Changes to an antibody Fv against a Myxococcia polyhydroxyalkanoic acid system protein

The binder covers a mostly helical surface of a polyhydroxyalkanoic acid system protein from Myxococcia. This surface combines a cluster of leucines and a methionine with many lysines and arginines, a few acidic side chains, and a loop containing two glycines.

Target sequence: MAEISMRRSHGFDDPIAVRSRIEGLADKVADRLGGEWHWEGDAAVCETRGAEARVAYDAEVIRIDVSLPLMLRPLKGKLESKIDEYYERYFGQG

Starting Fv: VH: QVKLVQSGAEVKKPGASVKVSCKASGYTFTGTKMAWVRQAPGQGLEWIGEINPERGTTNYAQKFQGRATMTADTSTSTVYMELSSLRSEDTAVYYCARIELLFNMMAVWGQGTTVTVSS VL: DIQMTQSPSSLSASVGDRVTITCQASQDIYKDLNWYQQKPGKAPKLLIYYNDNLQSGVPSRFSGSGSGTDYTFTISSLQPEDIATYYCQQYDDYPLTFGGGTKVEIK

The predicted pose of the binder on its target:
């Protein structure tokens, strides 16, 4: 069960552009979780001790799901806000 | 309670190496990273780098790349920082600090290890 | 490298004064900034994390604010025990960098 579940329209026609931007986002998210990410099909996945993050895409949307170990769950609101800022950095129009 | 205890003071000559240890107690290494920060006499704080003990991954400031080596022994909950080719400018107090995930919070610091490099 | 320009380098104020310290980053750091207090002979102490979040056990007279490249640390009413050097640190990108520090003294 993901503590953070975000869905965003991305507006890109080119899958290469989408994947490149996901790599930037995934680097930042994985760093916050203390792990490394890898591609699993059309999702960037980071799995580490008690935490999992998945950044998946299709032609229209980016889906971001993060599960946290119990000790970090009180911080989920702050982390969600930060991931949204990362999303805007790599996918935002300005 | 989480506690970081560092090895004792060192006096070295230019060109030598120093290896400082930082032993953690009150937690396991899971889910955290360890930073090394130094402070020369009368000067500010300088980030040397960090290590993720469980993964063994490191990041170093460019100034220390090639001279600093950080390692971890998870069986003893100890992190090491070795600095080679010492110069007088490396005289400083060296701190380890536990980095909490998510927001890079260095809330727990070792007591500091004074390294003096003199000819 | 992201340069953090902290000012002033030192200041002197009276007990009860409002003290303001600034850090300017060489690029947007997206609020990825922490503030530390260091007393002579001691390790630094975390006061503020992620721009404006007060660490547990830190008095409410300390606060942080800012965005983009410009960040501010405030002591609303300076107390004698606040004599220390204060540092900002960005963690947006490697290498992590500290500001040069601000030494706070009582007049």
């Amino acid at each position: 069960m993901a503590e953070i579940s975000m869905r965003r329209s991305h507006g890109f026609d080119d899958p290469i552009a989408v994947r490149s931007r996901i790599e930037g986002l995934a680097d930042k998210v994985a760093d916050r979780l203390g792990g490394e990410w890898h591609w699993e099909g059309d999702a960037a996945v980071c799995e580490t001790r008690g935490a999992e993050a998945r950044v998946a895409y299709d032609a229209e949307v980016i889906r971001i799901d993060v599960s946290l170990p119990l000790m970090l769950r009180p911080l989920k609101g702050k982390l969600e806000s930060k991931i949204d800022e990362y999303y805007e950095r790599y996918f935002g129009q300005g | 309670q989480v506690k970081l205890v560092q090895s004792g003071a060192e006096v070295k000559k230019p060109g030598a190496s120093v290896k400082v240890s930082c032993k953690a107690s009150g937690y396991t290494f899971t889910g955290t990273k360890m930073a090394w920060v130094r402070q020369a006499p009368g000067q500010g704080l300088e980030w040397i780098g960090e290590i993720n003990p469980e993964r063994g991954t490191t990041n170093y400031a460019q100034k220390f790349q090639g001279r600093a080596t950080m390692t971890a022994d998870t069986s003893t909950s100890t992190v090491y920082m070795e600095l080679s080719s010492l110069r007088s400018e490396d005289t400083a107090v060296y701190y380890c600090a536990r980095i909490e995930l998510l927001f890079n919070m260095m809330a727990v610091w070792g007591q500091g290890t004074t390294v003096t490099v003199s000819s | 490298d992201i340069q953090m320009t902290q000012s002033p380098s030192s200041l002197s104020a009276s007990v009860g004064d409002r003290v303001t310290i600034t850090c300017q980053a060489s690029q947007d750091i997206y609020k990825d900034l922490n503030w530390y207090q260091q007393k002579p002979g001691k390790a630094p102490k975390l006061l503020i994390y992620y721009n404006d979040n007060l660490q547990s056990g830190v008095p409410s007279r300390f606060s942080g604010s800012g965005s983009g490249t410009d960040y501010t640390f405030t002591i609303s009413s300076l107390q004698p025990e606040d004599i220390a050097t204060y540092y900002c640190q960005q963690y947006d990108d490697y290498p992590l960098t500290f500001g040069g520090g601000t030494k706070v003294e009582i007049k």

All structures and binding effects here are computed, not measured. Numbering runs sequentially along each chain, without an antibody numbering scheme. Binder residues are marked heavy-chain or light-chain. Each step modifies the incumbent, the best design so far.

Step 1. Light-chain Y30A+D32N replaces a tyrosine that rests against target Arg89 and an aspartate that forms salt bridges with target Arg32 and Lys82. Against the target, the variant is predicted to perform far worse than the starting design, which remains the incumbent. No reliable pose emerges. Losing both a broad ring and a negative charge probably suits this basic patch poorly.

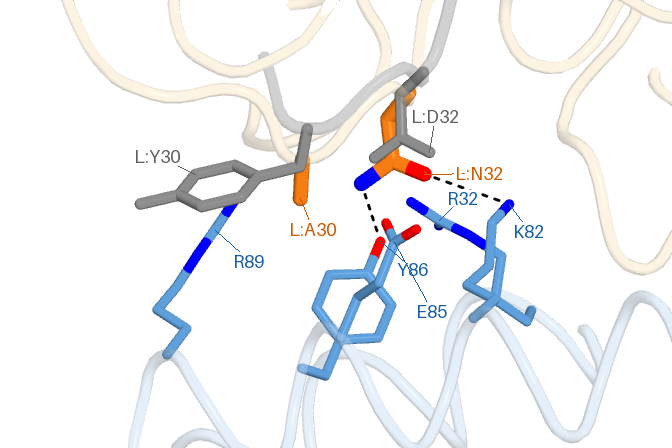
Light-chain Y30A+D32N, with old side chains gray, new ones orange, and target Arg32, Lys82 and Arg89 among the residues in blue. Throughout, dashed lines are the polar contacts of just the one model drawn; the text goes by what most predictions agree on, which may be fewer bonds.

Step 2. Heavy-chain E54D+L102D comes with light-chain Y30D+K31Y. Heavy-chain Glu54 pairs with target Arg49, and heavy-chain Leu102 nestles against target Arg32, Leu72, Leu75 and Leu79. The light-chain residues touch target Arg89 and, faintly, Glu85. The combination seems to hurt predicted binding badly and is dropped. Its placement is uncertain, but putting a carboxylate among leucines is a likely cost.

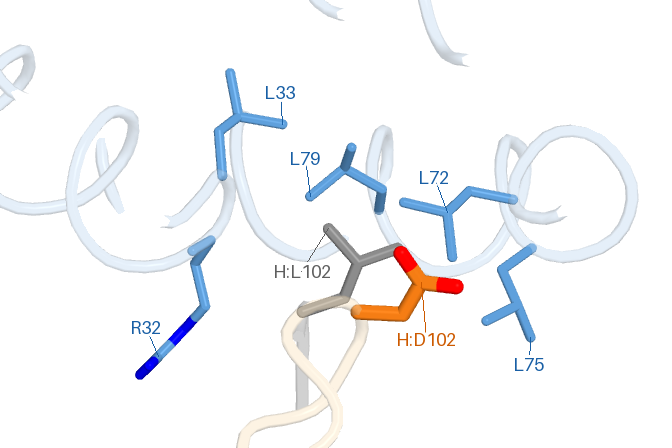
Heavy-chain L102D, overlaid on the incumbent's pose, near target Leu72, Leu75 and Leu79.

Step 3. Heavy-chain G31E+L102P alters a glycine grazing target Arg49 and the leucine whose backbone hydrogen-bonds to target Arg32. Light-chain Y30I+Y50H replaces tyrosines contacting target Arg89, Lys82 and Glu85. The computed outcome for engagement of the target is a large loss, so the incumbent stays. No dependable contacts can be read. Proline may distort the CDR-H3 backbone, though any of the four changes could contribute.

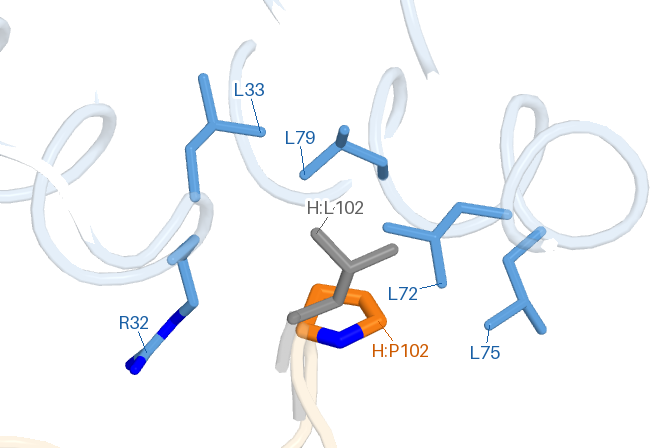
Heavy-chain L102P, overlaid on the incumbent's pose, near target Arg32, Leu72 and Leu75.

Step 4. Heavy-chain F103Q joins light-chain N53W+D92E+D93Y. Heavy-chain Phe103 and light-chain Asn53 lie against target Lys78, while light-chain Asp92 pairs with target Arg89 and its neighbour brushes target Lys28. With these in place, modelled binding is far weaker than for the incumbent, and none is kept. The pose is unresolved, leaving the cause open.

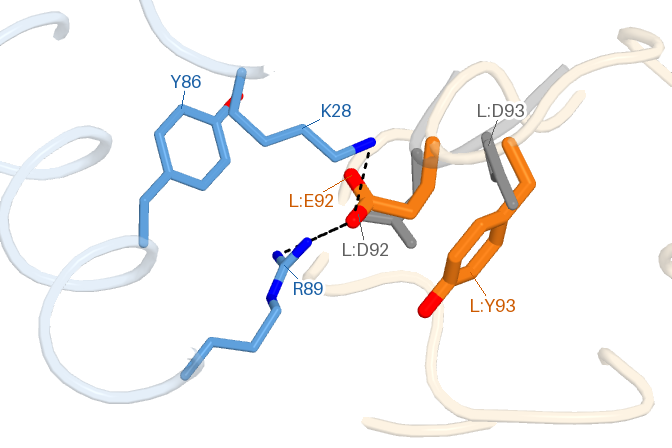
Light-chain D92E+D93Y beside target Lys28, Tyr86 and Arg89.

Step 5. Heavy-chain L101S+F103V shrinks two CDR-H3 side chains that touch target Leu33 and Lys78, respectively. The variant is predicted to perform far worse than the incumbent and is discarded. It cannot be placed with confidence. The loop plausibly needs nonpolar bulk to cover the target's leucines and the hydrocarbon part of that lysine.

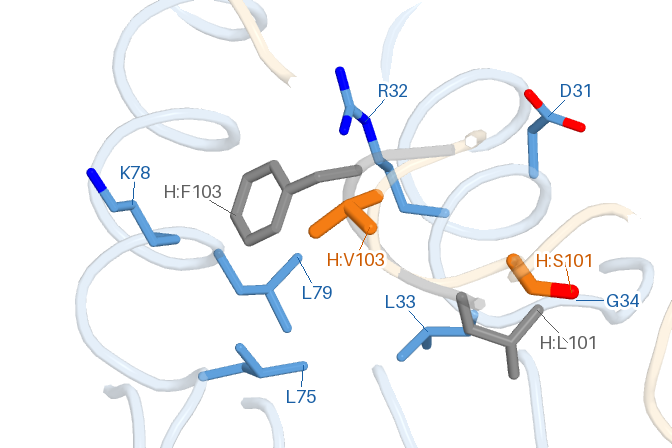
Heavy-chain L101S+F103V near target Leu33, Leu75, Lys78 and Leu79.

Step 6. Heavy-chain E54Q and light-chain D32Q neutralize two acids, the first paired with target Arg49, the second with target Arg32 and Lys82. The pair seems to hurt modelled binding severely and is rejected. Again there is no trustworthy pose. The overlap with step 1 casts suspicion on losing light-chain Asp32, whose charge links two basic target residues.

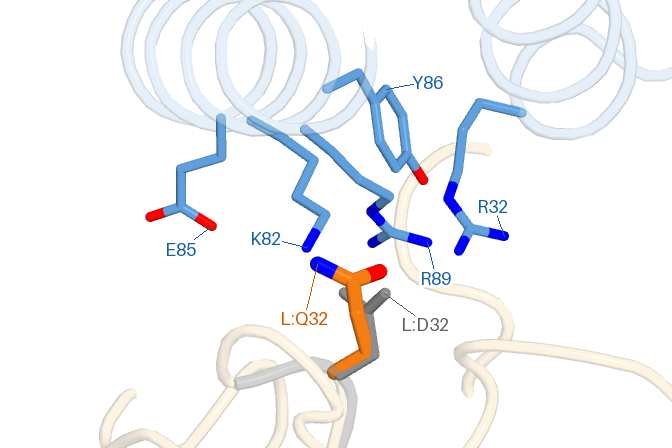
Light-chain D32Q, overlaid on the incumbent's pose, beside target Arg32 and Lys82.

Step 7. Heavy-chain E54F, in CDR-H2, replaces the glutamate that lies along target Arg49 and forms a salt bridge with it. The predicted outcome is essentially no change, and the glutamate stays. Phenylalanine finds no lasting target contact. The salt bridge therefore looks dispensable, which points further toward light-chain D32Q as the problem in step 6.

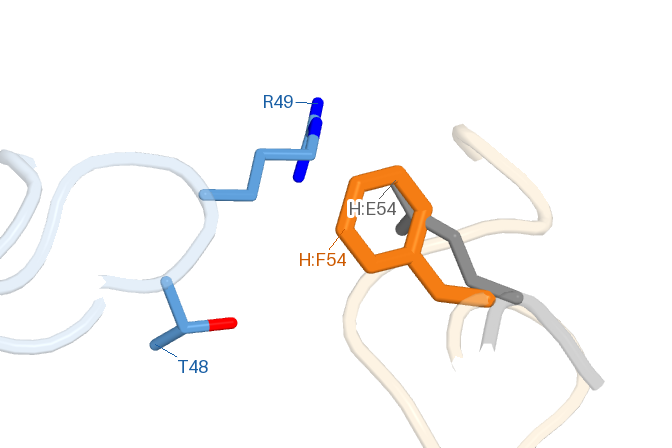
Heavy-chain E54F near target Thr48 and Arg49.

Step 8. Heavy-chain R55F replaces an arginine that covers target Gly35 and pairs with target Glu36. Light-chain Y94R replaces a tyrosine hydrogen-bonded to target Asp31. With both in place, predicted binding is stronger, and this variant becomes the incumbent. Heavy-chain Phe55 still covers target Gly35 and Glu36, while light-chain Arg94 forms a salt bridge with target Asp31. A flat ring may suit the exposed glycine backbone, and a positive charge the aspartate, but their contributions are not separated.

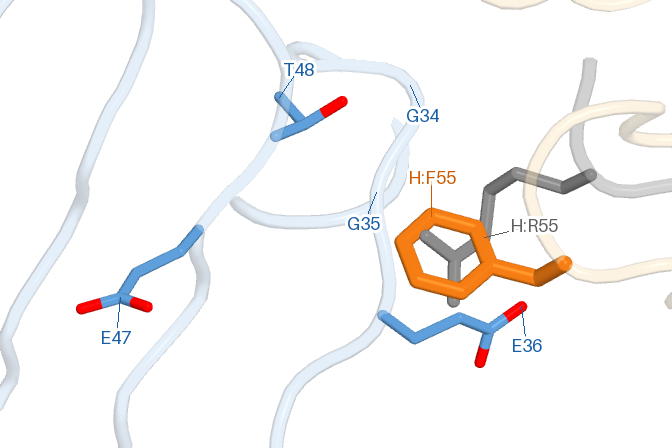
Heavy-chain R55F beside target Gly34, Gly35 and Glu36.

Step 9. Heavy-chain L102I reshapes the side chain touching target Leu72, Leu75 and Leu79, and light-chain N53D adds charge to the one against target Lys78. The variant performs on par with the incumbent in the prediction and is not adopted. Isoleucine keeps the backbone hydrogen bonds but loses target Leu79, while aspartate pairs with the lysine. The effects may be small or may cancel.

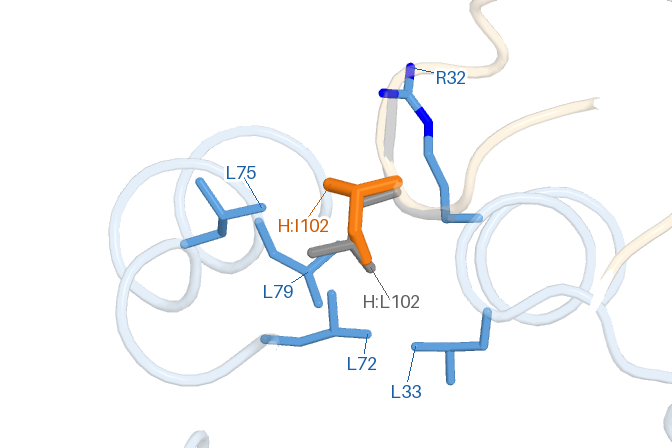
Heavy-chain L102I with target Arg32, Leu72, Leu75 and Leu79.

Step 10. Heavy-chain N104L replaces a CDR-H3 asparagine hydrogen-bonded to target Asp31. The change seems to help computed binding and is carried forward. Leucine settles against target Arg32, as does light-chain Tyr91, and light-chain Asp92 gains a salt bridge with target Lys28. Covering the arginine's hydrocarbon stem is apparently worth more than the hydrogen bond, for which water can compete.

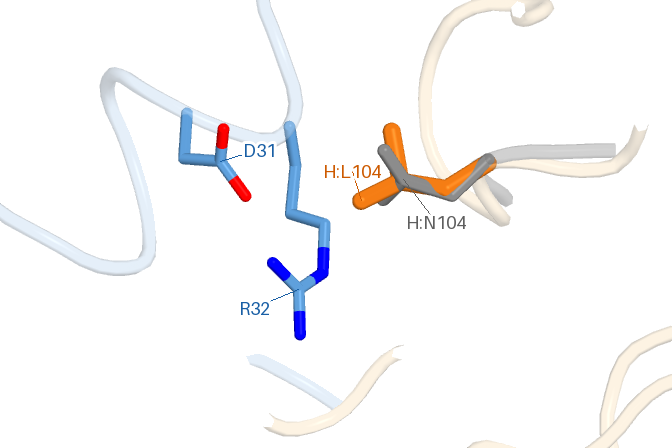
Heavy-chain N104L beside target Asp31 and Arg32.

Step 11. Heavy-chain F29Y+T30S alters CDR-H1 residues that only skim target Arg49. Light-chain Y30F+Y91N alters tyrosines lying against target Arg89 and Arg32. The predicted outcome is an improvement, and all four enter the incumbent. Heavy-chain Tyr29 reaches target Met71 and Leu72, and heavy-chain Ser30 meets target Arg49. Light-chain Phe30 keeps the tyrosine's contacts, while light-chain Asn91 largely lets go of target Arg32. Wider coverage of the nonpolar patch may explain the gain, though no change is isolated.

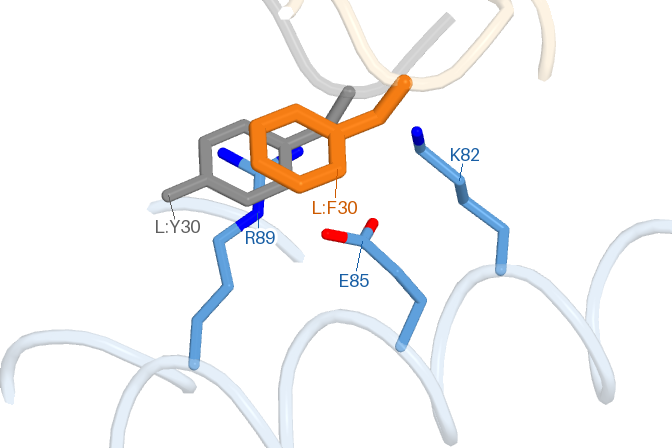
Light-chain Y30F near target Lys82, Glu85 and Arg89.

Step 12. Heavy-chain S30T and light-chain F30Y restore the starting residues at positions touching target Arg49 and Arg89. With them in place, expected binding is about the same, so the incumbent stands. Both contacts persist, and the tyrosine also touches target Glu85. This suggests that step 11 owes more to heavy-chain F29Y, light-chain Y91N or both.

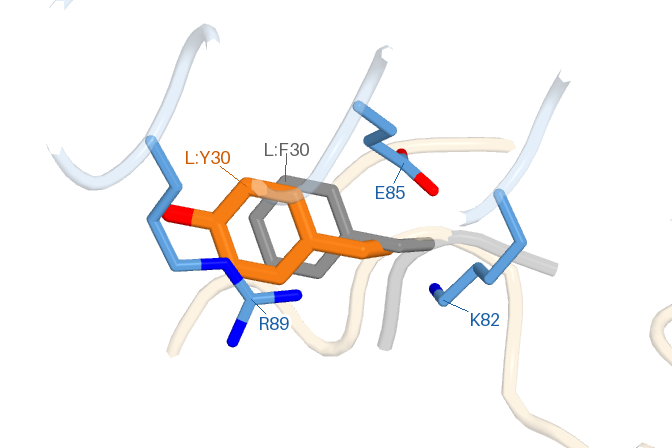
Light-chain F30Y near target Lys82, Glu85 and Arg89.

Step 13. Heavy-chain F103V removes a ring that now spans target Leu75, Lys78 and Leu79. Against the target, the variant is modelled to perform worse than the incumbent, and phenylalanine is retained. Valine only grazes target Arg32 and Lys78. It is probably too short to reach across this helix, and contacts gained elsewhere do not compensate.

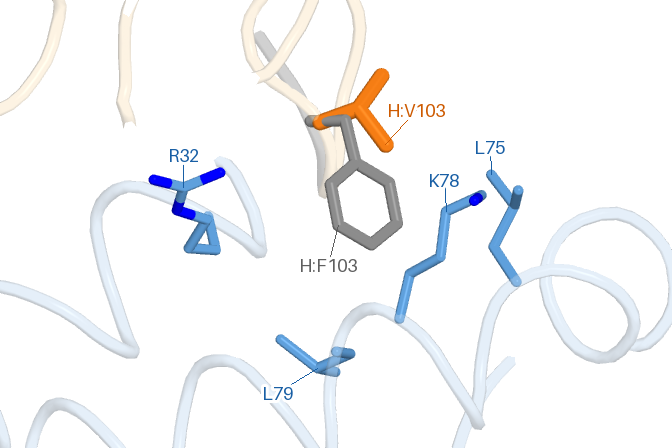
Heavy-chain F103V with target Arg32, Leu75, Lys78 and Leu79.

Step 14. Light-chain F30W+N53F enlarges the ring against target Arg89 and replaces an asparagine now hydrogen-bonded to target Lys78. The pair seems to hurt predicted binding and is set aside. Tryptophan preserves the earlier contacts, whereas phenylalanine touches the lysine without a hydrogen bond. That missing bond, or the added bulk, could be responsible.

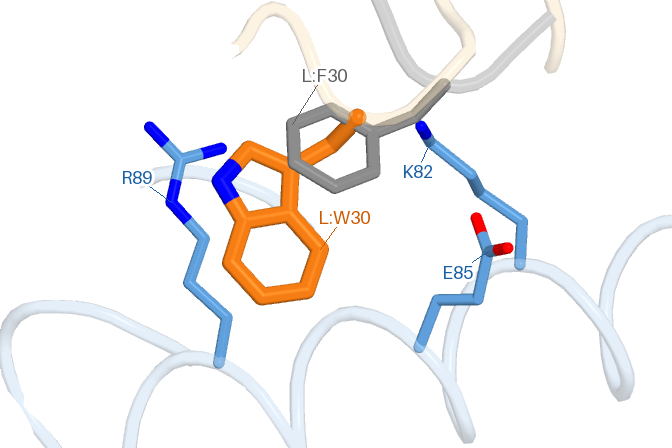
Light-chain F30W near target Lys82, Glu85 and Arg89.

Step 15. Heavy-chain L104Q replaces the leucine on target Arg32, and light-chain Y49Q replaces a framework tyrosine in marginal contact with target Leu75 and Lys78. The computed outcome is a large loss, and neither is kept. Heavy-chain Gln104 hydrogen-bonds to target Asp31 instead of covering the arginine, while light-chain Asn53 loses its hydrogen bond to target Lys78. This fits the nonpolar preference inferred in step 10, although the framework tyrosine may also support nearby loops.

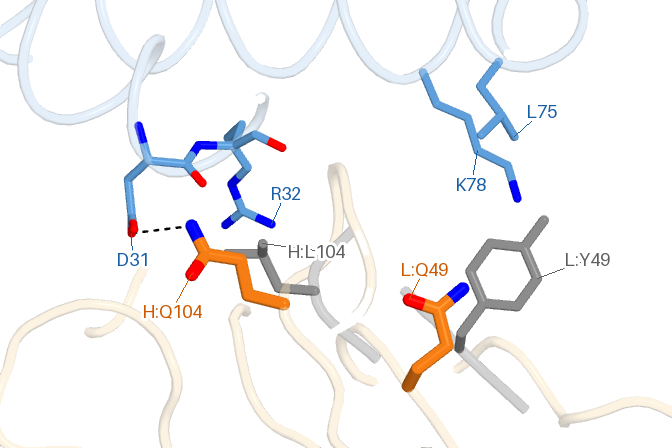
Heavy-chain L104Q and light-chain Y49Q with target Asp31, Arg32, Leu75 and Lys78.

Step 16. Heavy-chain S30T+F55R+L104N reverts residues touching target Arg49, the glycine loop and Arg32, while light-chain F30Y reverts the ring on target Arg89. With these in place, predicted binding is weaker, and the incumbent holds. Heavy-chain Arg55 regains its salt bridge with target Glu36, but heavy-chain Asn104 scarcely reaches the target. Steps 10 and 12 make the lost leucine the likeliest cause, with the share of heavy-chain F55R unknown.

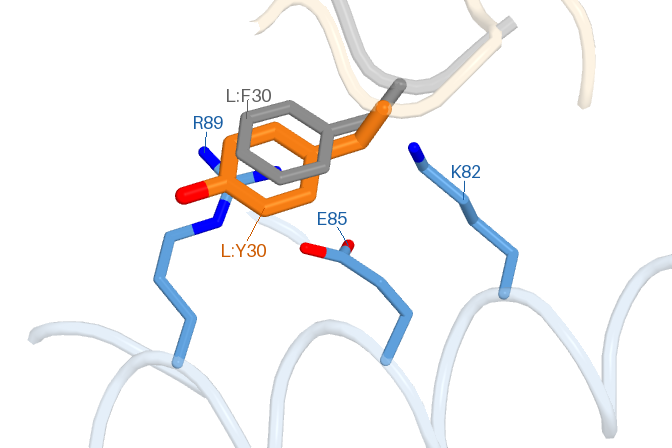
Light-chain F30Y with target Lys82, Glu85 and Arg89.

Step 17. Heavy-chain F55Y+L102I modifies the ring over target Gly35 and Glu36 and the leucine against target Leu72 and Leu75. The variant is predicted to perform worse than the incumbent and is dropped. Both positions keep their contacts, and isoleucine adds target Leu79. However, heavy-chain Tyr29 leaves target Met71 and Leu72, and heavy-chain Leu101 also leaves the latter. Displaced neighbours may explain the loss, but it cannot be pinned on isoleucine, which is tolerated in the step 9 combination.

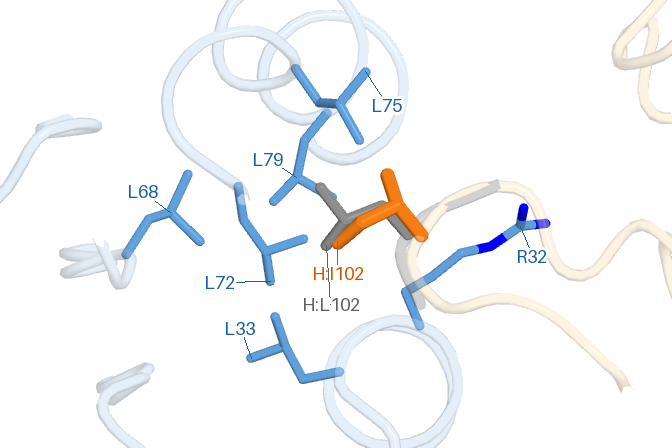
Heavy-chain L102I among target Arg32, Leu72, Leu75 and Leu79.

The best design overall comes from step 11. It carries heavy-chain F29Y+T30S+R55F+N104L and light-chain Y30F+Y91N+Y94R. It is predicted to engage the target far better than the starting Fv, through a confidently modelled interface.

Final Fv: VH: QVKLVQSGAEVKKPGASVKVSCKASGYTYSGTKMAWVRQAPGQGLEWIGEINPEFGTTNYAQKFQGRATMTADTSTSTVYMELSSLRSEDTAVYYCARIELLFLMMAVWGQGTTVTVSS VL: DIQMTQSPSSLSASVGDRVTITCQASQDIFKDLNWYQQKPGKAPKLLIYYNDNLQSGVPSRFSGSGSGTDYTFTISSLQPEDIATYYCQQNDDRPLTFGGGTKVEIK

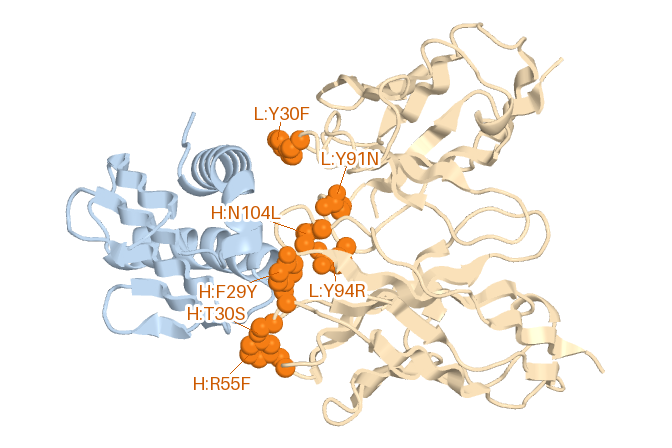
The whole final complex, with the target pale blue, the binder pale orange, and side chains that differ from the start as orange spheres.

The predictions favor a bulky, nonpolar CDR-H3. Heavy-chain Leu101, Leu102 and Phe103 cover target Leu72, Leu75, Lys78 and Leu79. Heavy-chain Leu104 lies on target Arg32, which the backbone of heavy-chain Leu102 also hydrogen-bonds. Aromatic heavy-chain Tyr29 and Phe55 extend coverage to target Met71 and the glycine loop, although neither is tested alone.

Around this core, the predictions favor complementary charges: light-chain Asp32 for target Arg32 and Lys82, light-chain Asp92 for target Arg89, and light-chain Arg94 with heavy-chain Lys33 for target Asp31. Light-chain position 30 accepts phenylalanine or tyrosine, and the salt bridge at heavy-chain position 54 appears optional. The clearest things to avoid are a small side chain at heavy-chain position 103 and a polar amide at 104. Combined changes also argue against aspartate or proline at heavy-chain position 102, and against neutralizing light-chain Asp32.